Client: A phenylalanine on the target lies against the binder's last helix, with charged residues close by. The target is a putative transcriptional regulator from Eubacteriales, possibly just one domain of it.

Target sequence: MGTAERRLEILKYLCKKRHATMPELSEQFGVSLRTIQRDIYEIETTFRVPIDVKCGKYDGGVYVIGNYSFDRTYMHSDEIILLRKIQEIVENKISEKESVMLLQIIKNYEKPA

Starting binder, a 71-residue minibinder: SQVQELLKRIAEELLEEFGDDDEMKDAIRDYIKMIERHPGDDDRILRAQLRILLRIIREAIRREERRRRSQ

This is the structural model for those sequences.
């Protein structure tokens, strides 16, 4: 399982369970505790998930705060800026149909004014 | 899905942009494999896959800026 695939699967697992220990994640995904720690950092950064990491023998581990779901529709403004930059970079390299689709994606995920 | 084919197409173009950065190329190839292994049109998954791509691109930009400053 590649790194991007593993991190998406961990995100799905955490959003469903709301809490998991680091050893539980290490065993579930077959990677070291250090790898899980890096994965949690990248998941929090990539998806902007409100994650709390607690120390403790019995109640330690990774918590998803509140009722967060990764199904949020709108992207942050900096993500939209990056998407528009990507559109400029690829506009001469992709088909017109693909360009229209990319513009529609940007419009769908940009928060209405 | 058509969106997933677009995400793959963008990733393939980025792969050609980063000829000398093996770590970025590996990350992009890993991303493409993820798309290929998880076909579908679930909008939640598509949004997550797009966010992963954006994270990769942001890292690529950061690395290119560091290269320019060290030269």
């Amino acid at each position: 399982m590649g790194t991007a695939e593993r991190r998406l699967e961990i995100l799905k697992y955490l959003c469903k369970k709301r809490h998991a220990t680091m050893p539980e994640l290490s065993e579930q995904f077959g990677v070291s505790l250090r790898t899980i720690q890096r994965d949690i950092y990248e998941i929090e950064t990539t998806f902007r998930v409100p994650i709390d990491v607690k120390c403790g023998k019995y109640d330690g581990g990774v918590y998803v705060i509140g009722n967060y779901s990764f199904d949020r529709t709108y992207m942050h403004s900096d993500e939209i800026i990056l998407l528009r930059k990507i559109q400029e970079i690829v506009e001469n390299k992709i088909s017109e149909k693909e360009s229209v689709m990319l513009l529609q994606i940007i419009k769908n995920y940009e928060k209405p004014a | 899905s058509q969106v997933q084919e677009l995400l793959k197409r963008i990733a393939e173009e980025l792969l050609e942009e980063f000829g000398d950065d093996d770590e970025m190329k590996d990350a992009i190839r890993d991303y493409i494999k993820m798309i290929e292994r998880h076909p579908g049109d679930d909008d939640r998954i598509l949004r997550a896959q797009l966010r992963i791509l954006l994270r990769i691109i942001r890292e690529a930009i950061r690395r290119e800026e560091r290269r320019r400053r060290s030269q």

Consultant: That phenylalanine is target F47, which meets binder R51 and I52. All structures here are computer models, and the binding effects are predicted from them, not measured. Each variant is compared with the reference, meaning the best design so far.

Client: Binder D43, early in helix 3, hydrogen-bonds to target Y109. Does D43P improve recognition of the target?

Consultant: Yes, predicted recognition improves, and D43P enters the reference. The proline makes no lasting target contact, though binder I45 now reaches target K12. The contacts give no clear explanation; perhaps shedding the aspartate is worth more than its hydrogen bond.

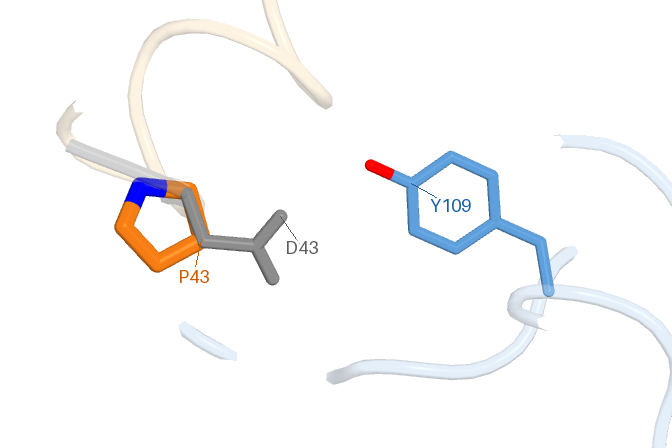
D43P beside target Y109, with the old side chain in gray, the new one in orange and target residues in blue. Dashes in these pictures mark polar contacts in a single prediction; the text follows the consensus of the predictions, so the two can differ.

Client: Binder L6, in helix 1, rests against target E98, M101 and L102. Does L6R disrupt the association?

Consultant: Yes, the predicted disruption is severe, and the variant cannot be placed on the target with confidence. Arginine probably forces a charge into a largely oily patch, a cost that nearby E98 does not offset.

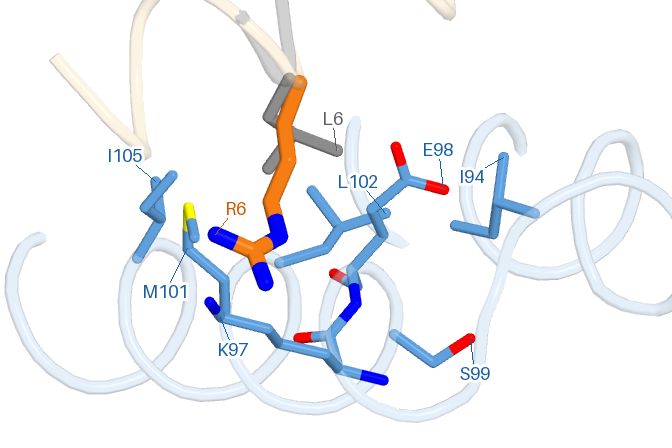
L6R laid onto the earlier design's pose, among target residues including E98, M101 and L102.

Client: Binder V3, also in helix 1, only grazes target M101 and I105. Is V3F bad news for binding?

Consultant: Yes, predicted binding suffers. The ring reaches target I105 and Y109, and binder R9 gains a salt bridge to target E98. Those added contacts don't explain the decline.

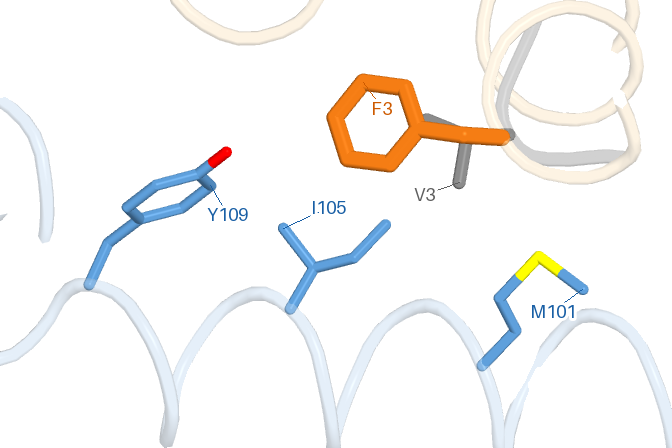
V3F with target M101, I105 and Y109.

Client: V3A shrinks that same lightly touching valine. Would it bind weaker than the reference, or stronger?

Consultant: Weaker, the prediction says. Alanine still skims target M101 and I105. Farther off, binder R44 gains a salt bridge to target D71, while binder R51 loses target M75 and its hydrogen bond to the Y74 backbone. A small shift in the pose may be responsible.

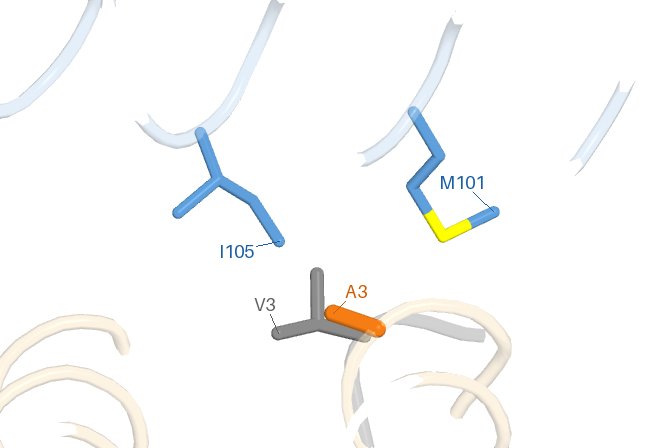
V3A with target M101 and I105.

Client: Would V3I, adding one carbon at that glancing contact, be a gain or a loss?

Consultant: A predicted loss. Isoleucine brushes target M101 and I105 much as valine does, so the contacts offer no reason. Valine outperforms both larger replacements and the smaller one, and it stays.

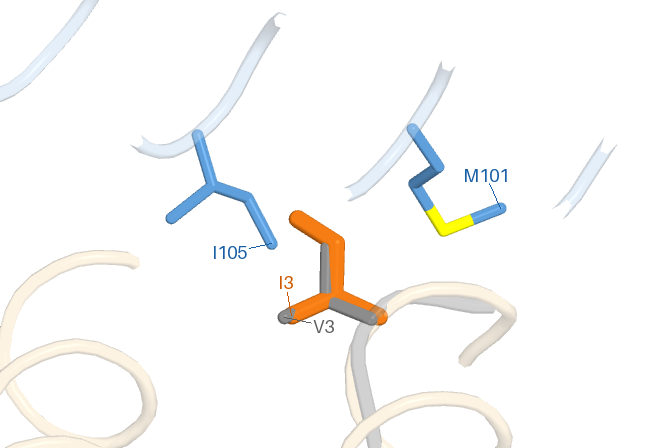
V3I with target M101 and I105.

Client: Binder A48, in helix 3, sits against target F70. Is the A48D variant worse at binding than the reference?

Consultant: Yes, it is predicted to be far worse. The aspartate lies against target F47, while binder I45 loses target K12 and F70, and binder R44 loses target D71. A new backbone hydrogen bond from binder P43 to target Y109 doesn't rescue it. Burying a carboxylate among aromatic rings likely costs it water without supplying a charged partner.

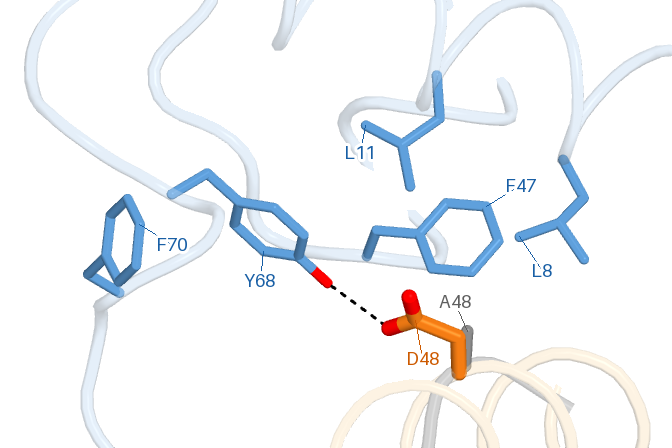
A48D amid target L8, L11, F47, Y68 and F70.

Client: Binder I45, a turn earlier, contacts target K12 and F70. Does I45T improve recognition?

Consultant: No, predicted recognition worsens. Threonine hardly reaches either residue, and binder I10 loses target I86, though binder R47 picks up target D71. The shorter, more polar side chain probably covers this nonpolar surface less well.

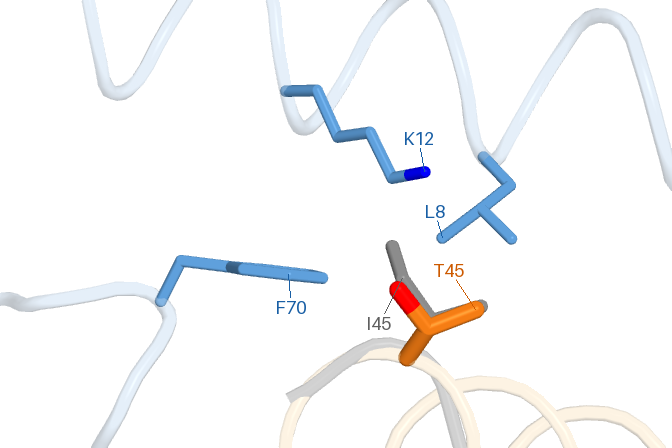
I45T with target L8, K12 and F70.

Client: Binder R47, in helix 3, hydrogen-bonds to the backbone of target D71 and R72 and leans on T73 and Y109. Does R47F disrupt the association?

Consultant: Yes, association is predicted to weaken. The ring meets target M75 and Y109 but cannot make those hydrogen bonds. Binder R51 also shifts from target Y74 and M75 to the target's F47 backbone, close to the like charge of R48, and binder L50 loses target L83. The rigid ring may unsettle its neighbors.

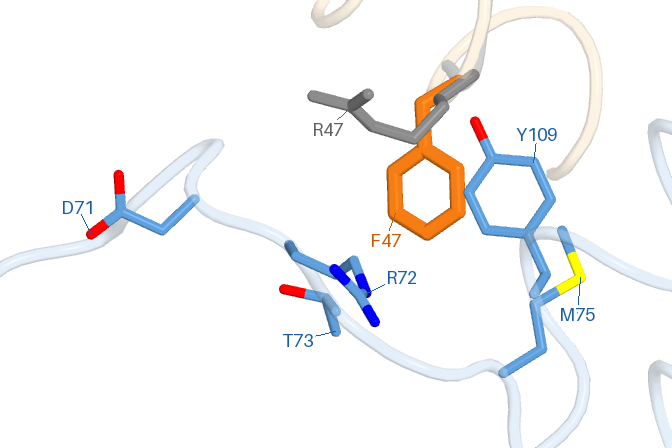
Binder R47F with target D71, R72, T73, M75 and Y109.

Client: Is R47I, replacing the same backbone-bonding arginine, bad news for binding?

Consultant: Yes, binding is expected to suffer. Isoleucine also touches target M75 and Y109, but binder L50 loses Y109 and binder I10 loses target L102, while binder R9 gains a salt bridge to target E98. The missing hydrogen bonds could matter, or the branched shape may fit poorly.

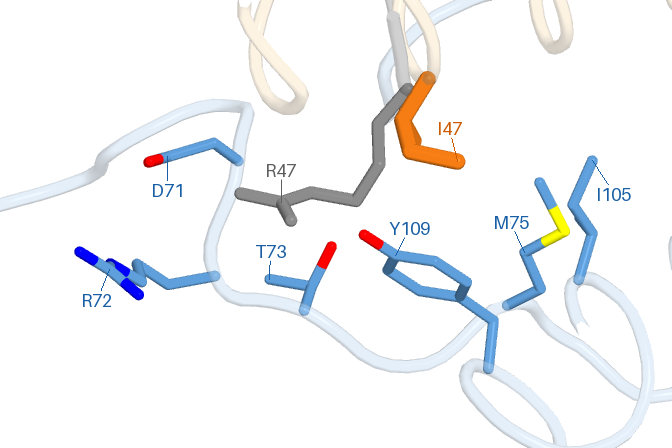
Binder R47I with target residues including D71, R72, M75 and Y109.

Client: Binder R44, in helix 3, lies against target F70 and D71. Would R44F bind weaker than the reference, or stronger?

Consultant: Stronger, most likely, and the reference now carries D43P+R44F. In the model, the ring keeps target F70 and adds L11, K12 and C15. Binder M34 and H38 both reach target L8, and H38 hydrogen-bonds to target E9. Some contacts go, including binder I45 with target F70 and binder R51 with the target's Y74 backbone. The ring probably pays for them by covering a hydrophobic patch on the target's first helix.

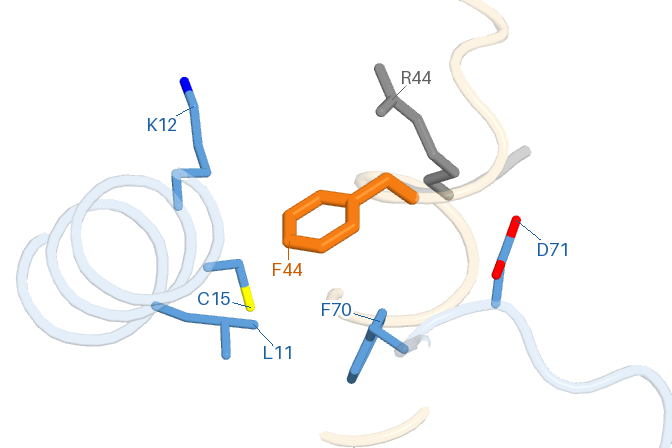
R44F with target L11, K12, C15, F70 and D71.

Client: In this reference, binder R47 touches target F70 and Y109 and hydrogen-bonds to the R72 backbone. Would R47M be a gain or a loss?

Consultant: Neither, by the prediction, so arginine stays. Methionine contacts target F70, M75 and Y109, while binder H38 loses its bond to target E9. The arginine's hydrogen bonding seems replaceable here. A long, flexible chain may be what phenylalanine and isoleucine lack, although those variants come from a different reference.

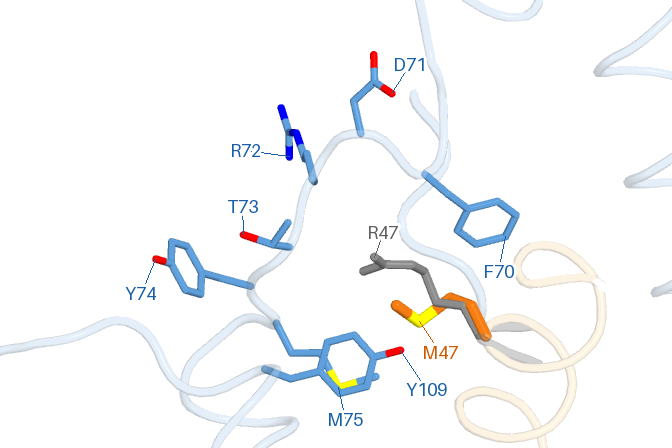
Binder R47M with target residues including F70, R72, M75 and Y109.

Client: Binder I52, midway along helix 3, touches target F47. Is the I52Y variant worse at binding than the reference?

Consultant: No, it is predicted to be better, making the reference D43P+R44F+I52Y. Tyrosine keeps target F47, adds A4 and T46, and hydrogen-bonds to R7. Binder I45 also reaches target L8. The ring likely fills spare room while its hydroxyl finds a polar partner. That apparently outweighs binder I61 losing target K85 and binder R55 sitting near the like charge of target R7.

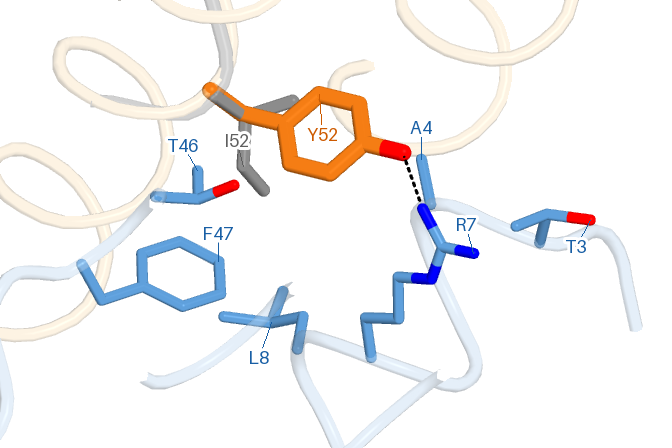
I52Y with target T3, A4, R7, L8, T46 and F47.

Client: Binder P43 has no persistent contact with the target. Does P43L improve recognition?

Consultant: No, predicted recognition is about the same, and proline stays. Leucine finds no stable partner either. This suggests that the earlier gain comes from removing aspartate more than from anything special about proline.

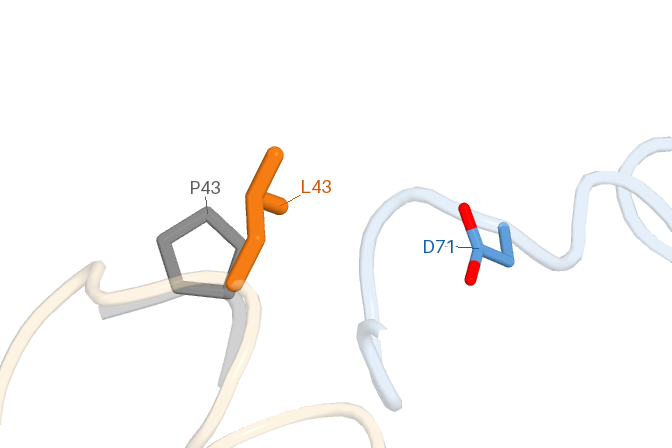
P43L near target D71.

Client: Binder L50, in helix 3, nestles against target M75, L83 and Y109. Does L50G disrupt the association?

Consultant: Yes, association is predicted to weaken. Glycine holds none of those contacts. Helix 1 makes new ones, binder V3 with target I105 and salt bridges from binder R9 and E13 to target E98 and K93, but they don't compensate. Glycine probably leaves a hydrophobic gap and may loosen the helix.

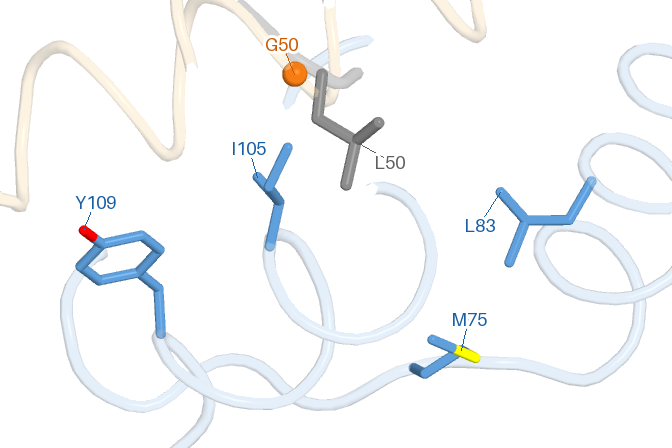
L50G with target M75, L83, I105 and Y109.

Client: Is L50V, a smaller trim to the leucine in that same pocket, bad news for binding?

Consultant: No, the prediction is neutral, and leucine stays. Valine keeps target M75 and Y109 but misses L83, while binder V3 settles against target I105. The position seems to need a nonpolar side chain, though not leucine's full length.

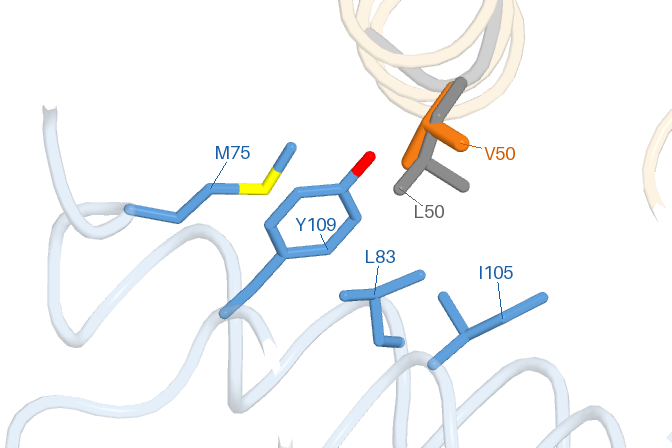
L50V with target M75, L83, I105 and Y109.

Client: Binder L54, a turn farther on, contacts target E79, L82 and L83. Would L54M bind weaker than the reference, or stronger?

Consultant: Probably neither; predicted binding is roughly equal, so the reference stands. Methionine keeps those partners and adds target M75. Binder I61 regains target K85, while binder R9 loses target I94. Either hydrophobic chain appears to fill this space adequately.

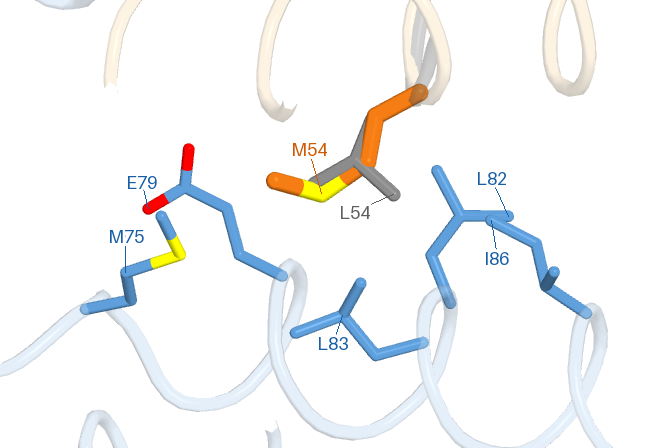
L54M with target M75, E79, L82, L83 and I86.

Client: Binder R37, in helix 2, lies against target E5 and forms a salt bridge with it. Would R37K be a gain or a loss?

Consultant: Neither is predicted, and arginine stays. Lysine preserves both the contact and the salt bridge, so either positive side chain seems to serve.

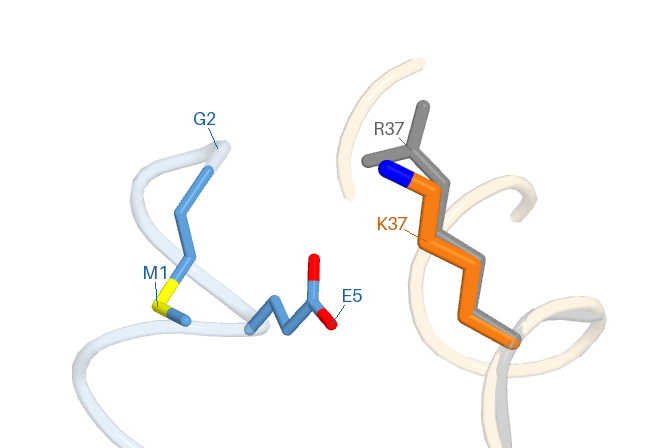
R37K with target M1, G2 and E5.

Client: Which design comes out best overall?

Consultant: D43P+R44F+I52Y. It is predicted to bind far better than the starting design, and its interface is modelled with confidence.

Final binder: SQVQELLKRIAEELLEEFGDDDEMKDAIRDYIKMIERHPGDDPFILRAQLRYLLRIIREAIRREERRRRSQ

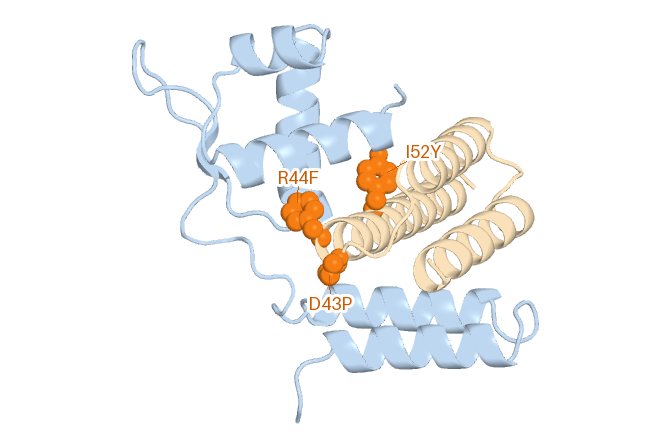
The whole final complex, with the target in pale blue, the binder in pale orange and side chains that differ from the start as orange spheres.

Client: So what does this target want from a binder?

Consultant: The predictions favor hydrophobic coverage, carried largely by helix 3, with aromatic rings where there is room. That means phenylalanine at binder 44, against target L11, K12 and C15, and tyrosine at binder 52, against target F47 with its hydroxyl reaching R7. They favor keeping isoleucine at binder 45 and alanine at 48, with leucine or valine at 50 and leucine or methionine at 54 facing the target's surface around M75 and L83. Binder 47 does best with a long, flexible arginine or methionine, and binder 43 with proline or leucine in place of aspartate.

On the other helices, they favor keeping binder V3 and L6 by target M101, and arginine or lysine suits binder 37 opposite target E5. Above all, the predictions argue against charges at binder 6 and 48. They also disfavor threonine at 45, glycine at 50, and phenylalanine or isoleucine at 3 or 47, so added bulk or extra contacts alone are no guide to better predicted binding.